Reading the interface of a minibinder for holo-ACP synthase

The target is bacterial holo-[acyl-carrier-protein] synthase, the enzyme that attaches a phosphopantetheine arm to acyl carrier protein.

Target sequence: MRIGCDIVQVSKFEEKIHCKEYLLVRIFTEHELASSYSSASLAGRFALKEAVMKALGISAGNWLTIEVVNKPNGKPYCKFLSQEIQHSILGQDVSISHDGDYAMAVSTFILKESYDSQ

Starting binder: QFPPSDFFSLPASERDKALKEAYKEFIALLKAKGKKVTMTEEEFLEEVEALLSLSKDGDFNSIVAALNNDYLN

Predicted complex (target, then binder):
């Protein structure tokens, strides 16, 4: 089982993307940006991508290889561009929480044994 | 190649050298794929630095590789 977490200060994240709006297209897919999320929600989704990268050993800067989507019940889950990663996942559970100026995300994954030997 | 994780600790001259070498490689990769160069050196350096600042645990080589892949695809 793999686990990763991350915490993001919302105001600092908002300042960075306000000053350099092109960062949004390096972090989020067109589908994610079209979903009309607030900047605070985007900060939480950024935290989730960071948490997932830690859990799965995905190299820094590869935020676009992870797409955060909502299940019909509104719960987030992650889709992966890499078929190797996507095929290796037996189970996932993720969560985003906001309190004050902070967003925290946690991710857990159950992987096929062959992926862990890599 | 540069050691991972130590970019922010480098002297300014070494950071500039690393960024310029990364841009040279970026241009070479675009030309090898028949892609047009759409980014100046200054824009590339600014973007790499911004991405490094955004990524709390990112290293220079990983950030540059991710950016290169984004422009090649």
């Amino acid at each position: 089982m793999r686990i990763g977490c991350d915490i993001v200060q919302v105001s600092k994240f908002e300042e960075k993307i306000h000053c350099k709006e092109y960062l949004l297209v390096r972090i989020f897919t067109e589908h994610e940006l079209a979903s009309s999320y607030s900047s605070a929600s985007l900060a939480g989704r950024f935290a989730l991508k960071e948490a997932v990268m830690k859990a799965l050993g995905i190299s820094a800067g590869n935020w676009l290889t992870i797409e955060v989507v909502n299940k019909p019940n509104g719960k987030p889950y992650c889709k992966f561009l890499s078929q190797e990663i996507q095929h290796s996942i037996l189970g996932q559970d993720v969560s985003i929480s906001h309190d004050g100026d902070y967003a925290m995300a946690v991710s857990t994954f159950i992987l096929k044994e062959s992926y862990d030997s890599q | 190649q540069f050691p991972p994780s130590d970019f922010f600790s480098l002297p300014a001259s070494e950071r500039d050298k690393a960024l310029k070498e990364a841009y040279k490689e970026f241009i070479a990769l675009l030309k090898a794929k028949g892609k047009k160069v759409t980014m100046t050196e200054e824009e590339f350096l600014e973007e790499v630095e911004a991405l490094l600042s955004l990524s709390k645990d990112g290293d220079f080589n990983s950030i540059v590789a991710a950016l290169n892949n984004d422009y090649l695809n």

The target's site combines nonpolar residues, including F13, I17, L23, I27, F46 and W63, with charged D6, K16, K20, R26 and K54. The binder meets it through helices 3 and 4 and the loop between them. All structures and binding outcomes here come from computation, with nothing measured. Mutations always refer to the binder, and each round is compared with the current lead, the best design so far.

Round 1. What does A32R+T40S+A50F+D70Q do to the starting design? Prediction: binding is improved, making this the current lead. In helix 3, A50 touches only target K20, whereas F50 also reaches I17, L23 and I27. In helix 4, Q70 turns a glancing contact into hydrogen bonds with target R26 and packing against L64. Positions 32 and 40 make no lasting contact. Covering nonpolar surface with a ring plausibly helps, though no mutation is tested alone.

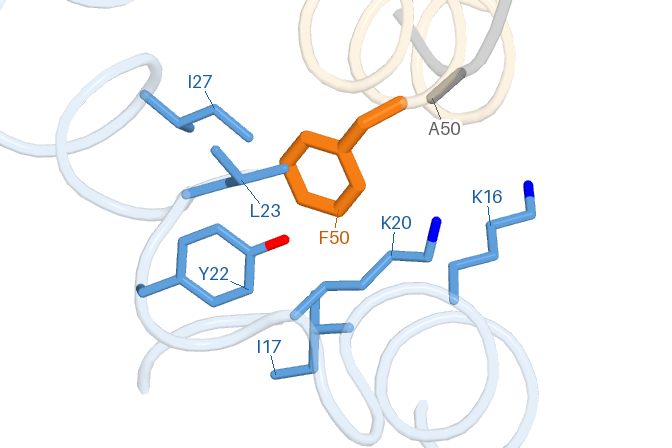
A50F beside target I17, K20, L23 and I27, with the old side chain gray, the new one orange and target residues blue. Only one of the repeated predictions is pictured each time, with dashes for its possible hydrogen bonds; the text counts only contacts that most of the models share.

Round 2. How does S13G+I27L+M39V+Y71R fare? Prediction: affinity is higher, and all four mutations are kept. Only position 71 touches the target, where arginine trades tyrosine's hydrogen bond and packing with target R26 for a like-charge approach. Binder L67 gains contact with R26, while Q70 loses some. These contacts do not explain the gain.

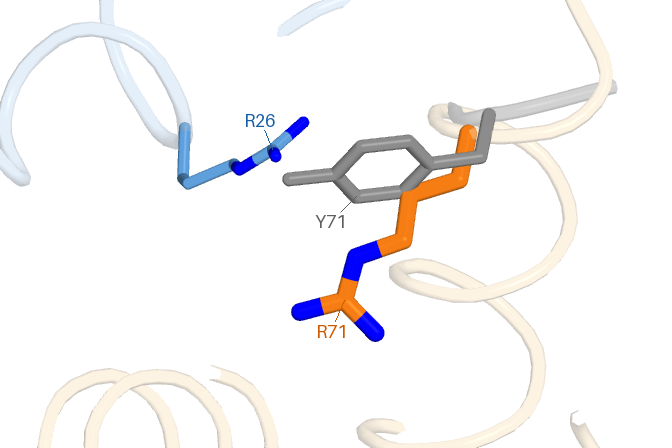
Y71R beside target R26.

Round 3. Does P3R+L30A matter? Prediction: the effect is positive, and the pair joins the lead. Neither position, in an early loop and helix 2 respectively, has a steady target contact before or after. Binder E46 regains packing against target Y22, so any benefit may be indirect.

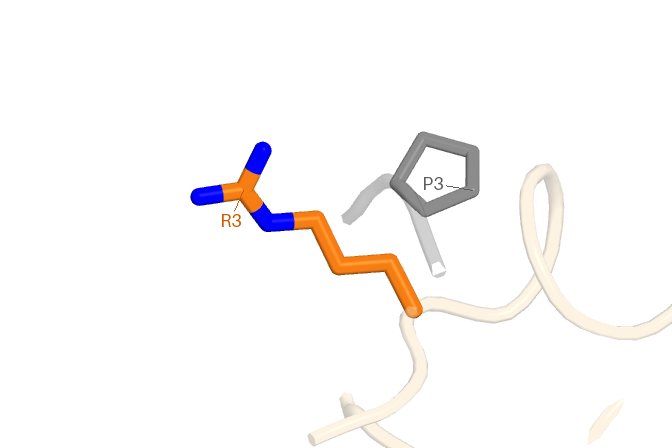
P3R, with the old binder laid onto the new pose and no target residue near enough to draw.

Round 4. What follows from L51A+L54E+S55L+I63L? Prediction: binding is greatly reduced, and no reliable pose emerges. In the lead, binder L51 lies against target R26, I27 and W63, and L54 against F13, K16, I27 and F46. Shrinking one leucine and charging the other probably undermines this largely nonpolar core. Binder S55 and I63, which touch target W63 and A60 respectively, may also contribute.

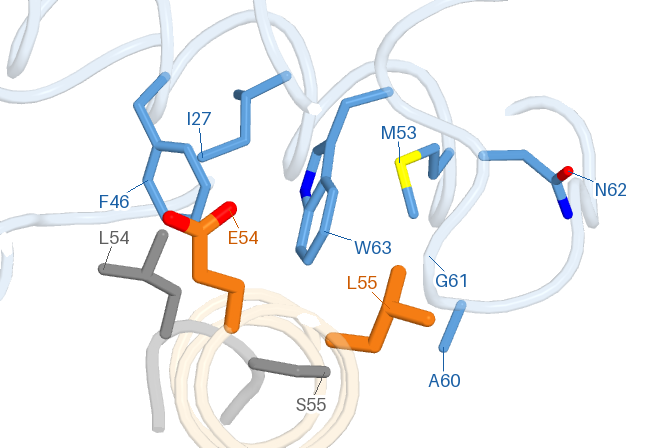
L54E+S55L laid onto the lead's pose, near target I27, F46, A60 and W63.

Round 5. What about S53H+I63V? Prediction: affinity is lower, so the lead stands. H53 keeps serine's backbone hydrogen bond to target K16 and adds packing, but the shorter V63 only grazes target A60. Binder E46 also stops packing against target Y22 and L23. These losses may outweigh the additions.

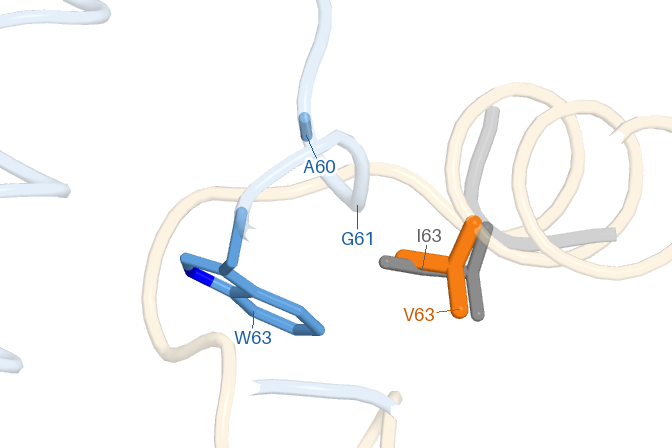
I63V near target A60, G61 and W63.

Round 6. How does the target receive E46D+E47Q+F50M+G58Q? Prediction: the set is strongly deleterious. D46 retains the hydrogen bond to target Y22 but loses glutamate's packing. Neutral Q47 gives up the salt bridge to target R26, and M50 misses target I17 and I27, which phenylalanine reaches. Q58 finds no steady partner. Helix 3 appears to lose both charge pairing and nonpolar coverage.

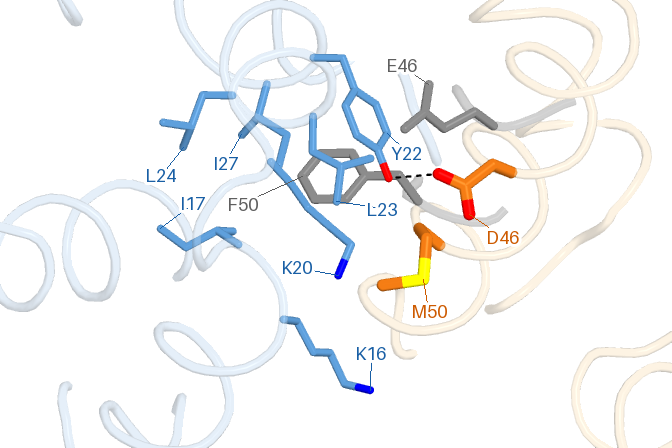
F50M+E46D near target I17, K20, Y22, L23 and I27.

Round 7. What is the effect of E47Y+F50D+A66N+R71Y? Prediction: affinity is much lower. New polar contacts do form: D50 pairs with target K20, N66 hydrogen-bonds to target G61 and N62, and Y71 bonds to target R26 again. However, Y47 cannot keep the R26 salt bridge, and D50 abandons target I17 and I27. Added polar contacts seem a poor exchange for these.

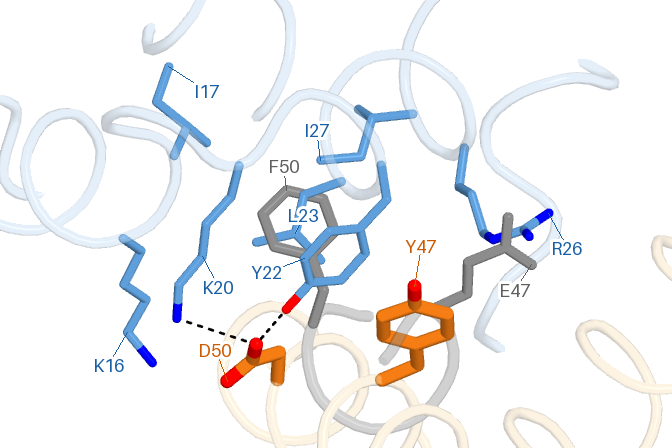
F50D+E47Y near target I17, K20, Y22, L23 and R26.

Round 8. Where does F50H+L51F+L54F+R71E take the design? Prediction: binding is sharply reduced, with the binder's placement uncertain. Glutamate at 71 could in principle complement target R26. But histidine is more polar than F50, and two rigid rings may fit poorly where leucines meet target I27, F46 and W63.

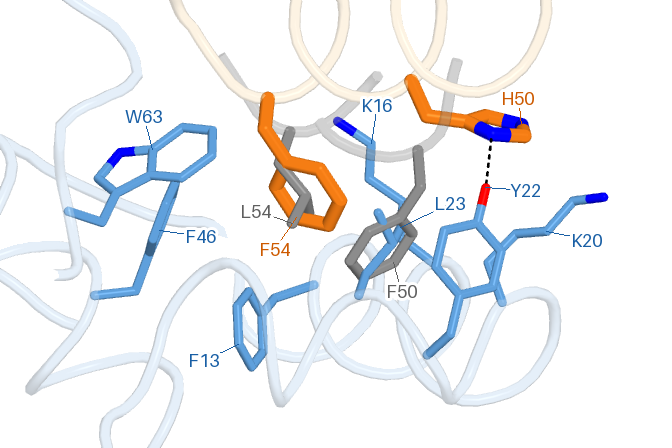
L54F+F50H near target F13, K20, L23, F46 and W63.

Round 9. What happens with E46V+E47K+F50W? Prediction: the effect is strongly negative, leaving no dependable model of the complex. Valine cannot supply E46's hydrogen bond to target Y22, and lysine reverses the charge that pairs with target R26. Tryptophan may also be too bulky for F50's place.

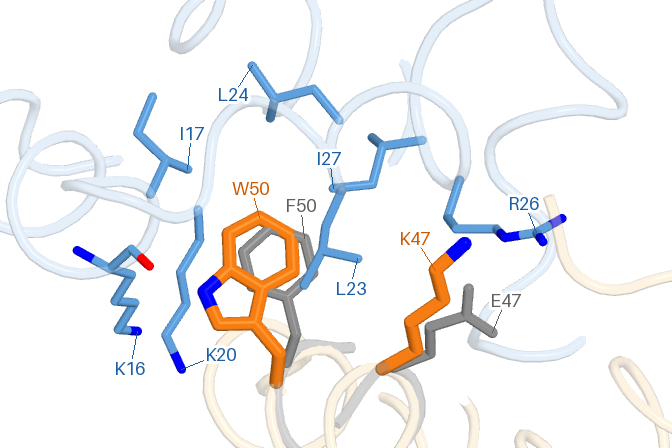
F50W+E47K laid onto the lead's pose, near target I17, K20, L23 and R26.

Round 10. How does E47H+F50P+L54I compare? Prediction: affinity falls steeply, and the pose is unresolved. Proline removes F50's ring and probably distorts helix 3, while histidine lacks E47's negative charge. Isoleucine stays nonpolar beside target F13 and F46, but its own effect cannot be separated.

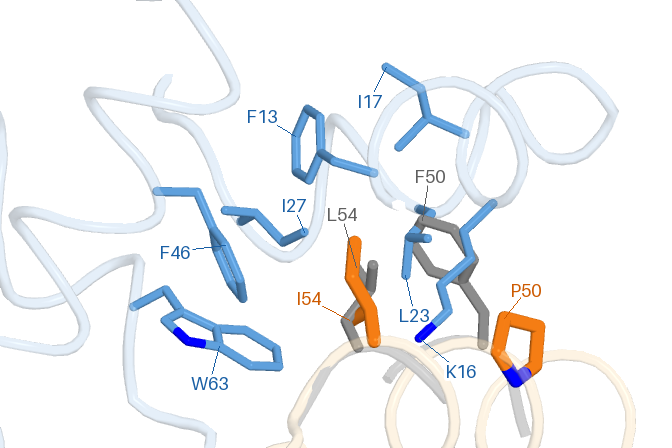
L54I+F50P near target F13, I17, L23, I27 and F46.

Round 11. What comes of E47Y+L54W+S55W+I63L? Prediction: the combination is highly deleterious and yields no trustworthy pose. Adjacent tryptophans may crowd the space where binder L54 meets target F13 and F46 and small S55 meets target W63. The acidic partner for target R26 is also removed.

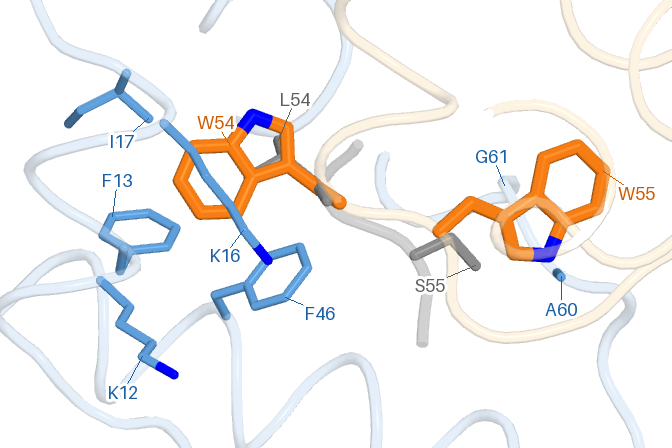
L54W+S55W laid onto the lead's pose, near target F13, K16, F46 and A60.

Round 12. Does T38G+L45M+F60Y change anything? Prediction: binding is improved, giving a new lead. These positions, in a loop, helix 3 and helix 4, have no steady target contact before or after. Elsewhere, binder D57 gains a salt bridge to target K54, although it nears like-charged D6, and binder S62 packs against target A60. F50 loses target I27, and Q70 its hydrogen bond to the R26 backbone. This mixed exchange leaves the cause unclear.

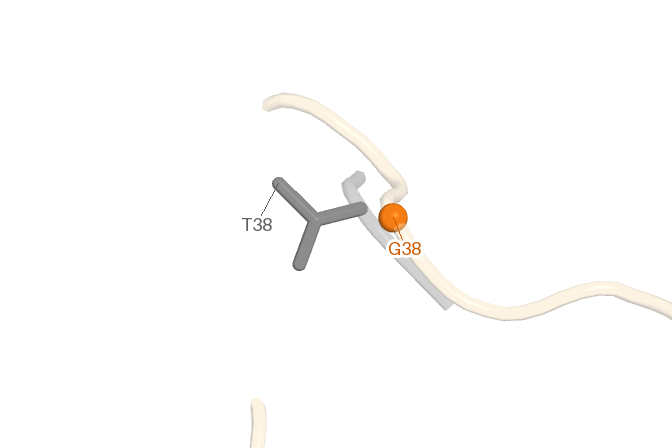
T38G, with no target residue near enough to draw.

Round 13. How does S53W+K56Y+S62A+Q70Y perform? Prediction: affinity is far lower, without a credible pose. Binder K56 forms a salt bridge with target D6 and a hydrogen bond to the I7 backbone; tyrosine cannot provide that charge pair. Larger rings at 53 and 70 may also crowd target K16 and L64.

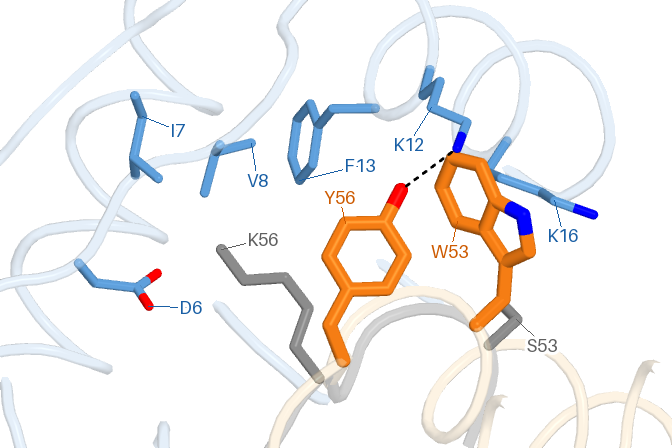
K56Y+S53W near target D6, I7, V8 and K16.

Round 14. What does E46D+L51P+Q70L+R71K bring? Prediction: a large negative effect, with no clear binding arrangement. Proline likely disrupts helix 3 just where binder L51 meets target I27 and W63. The shorter acid at 46 and the changes facing target L64 and R26 cannot be judged separately.

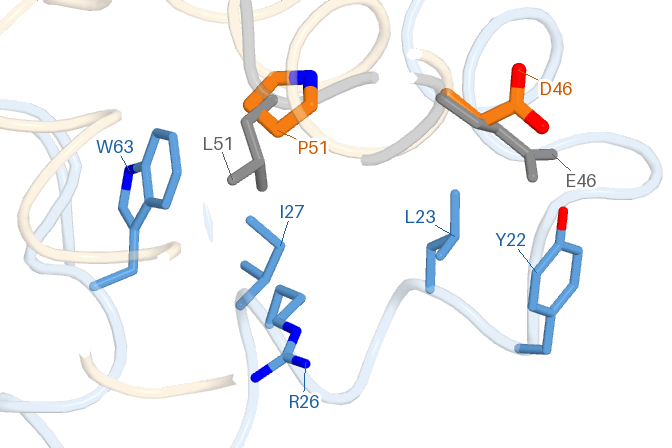
E46D+L51P laid onto the lead's pose, near target Y22, L23, I27 and W63.

Round 15. What results from E47Y+L51Y+S55P+K56H? Prediction: binding is heavily reduced, and the complex cannot be modelled confidently. The charged side chains pairing with target R26 and D6 both go. Tyrosine at 51 and proline at 55 may additionally disturb packing around target W63.

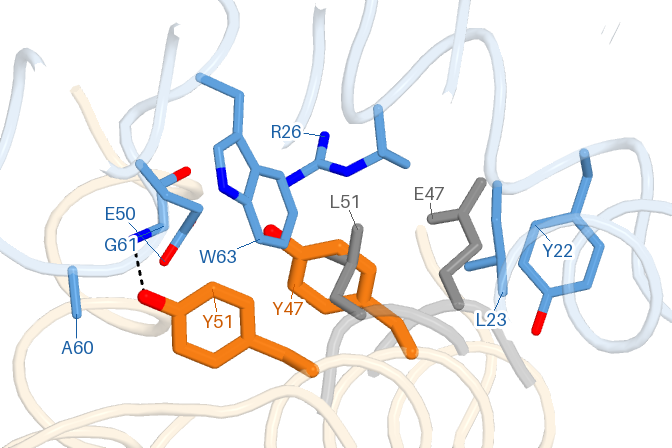
L51Y+E47Y near target Y22, L23, R26 and W63.

Round 16. And E46L+L51G+S62Y+A66I? Prediction: the mutations are severely deleterious, with no convincing pose. Glycine removes L51's packing side chain, and leucine cannot replace E46's hydrogen bond to target Y22. Bulkier residues at 62 and 66 may clash with target A60 and G61.

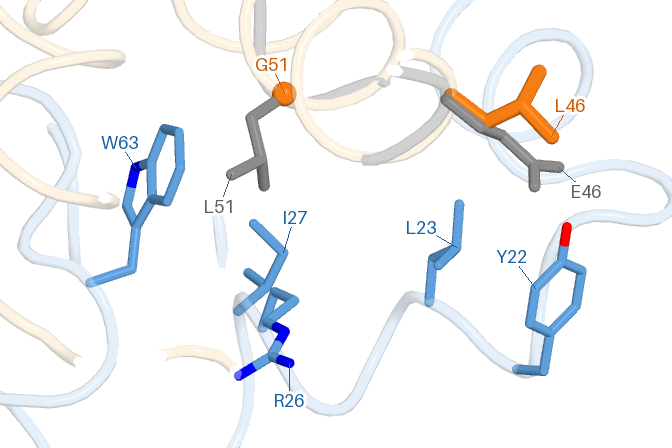
E46L+L51G laid onto the lead's pose, near target Y22, L23, I27 and W63.

The best design is the round 12 lead, which carries the mutations of rounds 1, 2, 3 and 12. Its interface is modelled with confidence, and its predicted binding is far better than the starting binder's.

Final binder: QFRPSDFFSLPAGERDKALKEAYKEFLALAKRKGKKVGVSEEEFMEEVEFLLSLSKDGDYNSIVAALNNQRLN

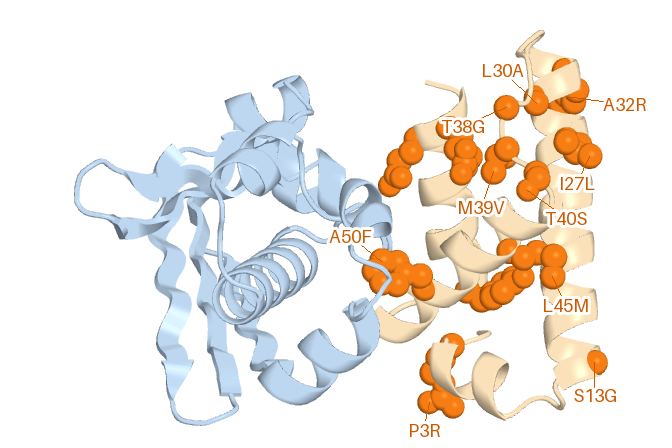
The whole final complex, with the target pale blue, the binder pale orange and side chains that differ from the start as orange spheres.

What does this target want? Since mutations always come in groups, individual preferences remain inferences. The predictions favor a nonpolar face on binder helix 3: phenylalanine at 50 against target I17, K20 and L23, leucine at 51 against I27 and W63, and leucine at 54 against F13, I27 and F46. Around it, they favor binder E46 for target Y22, E47 for target R26 and K56 for target D6, with D57 near target K54. Small binder residues at 53, 55, 62 and 66, plus isoleucine at 63, appear to suit the rim. They argue against losing the salt bridges at 47 and 56, putting proline in helix 3, or shrinking, charging or enlarging its central nonpolar residues.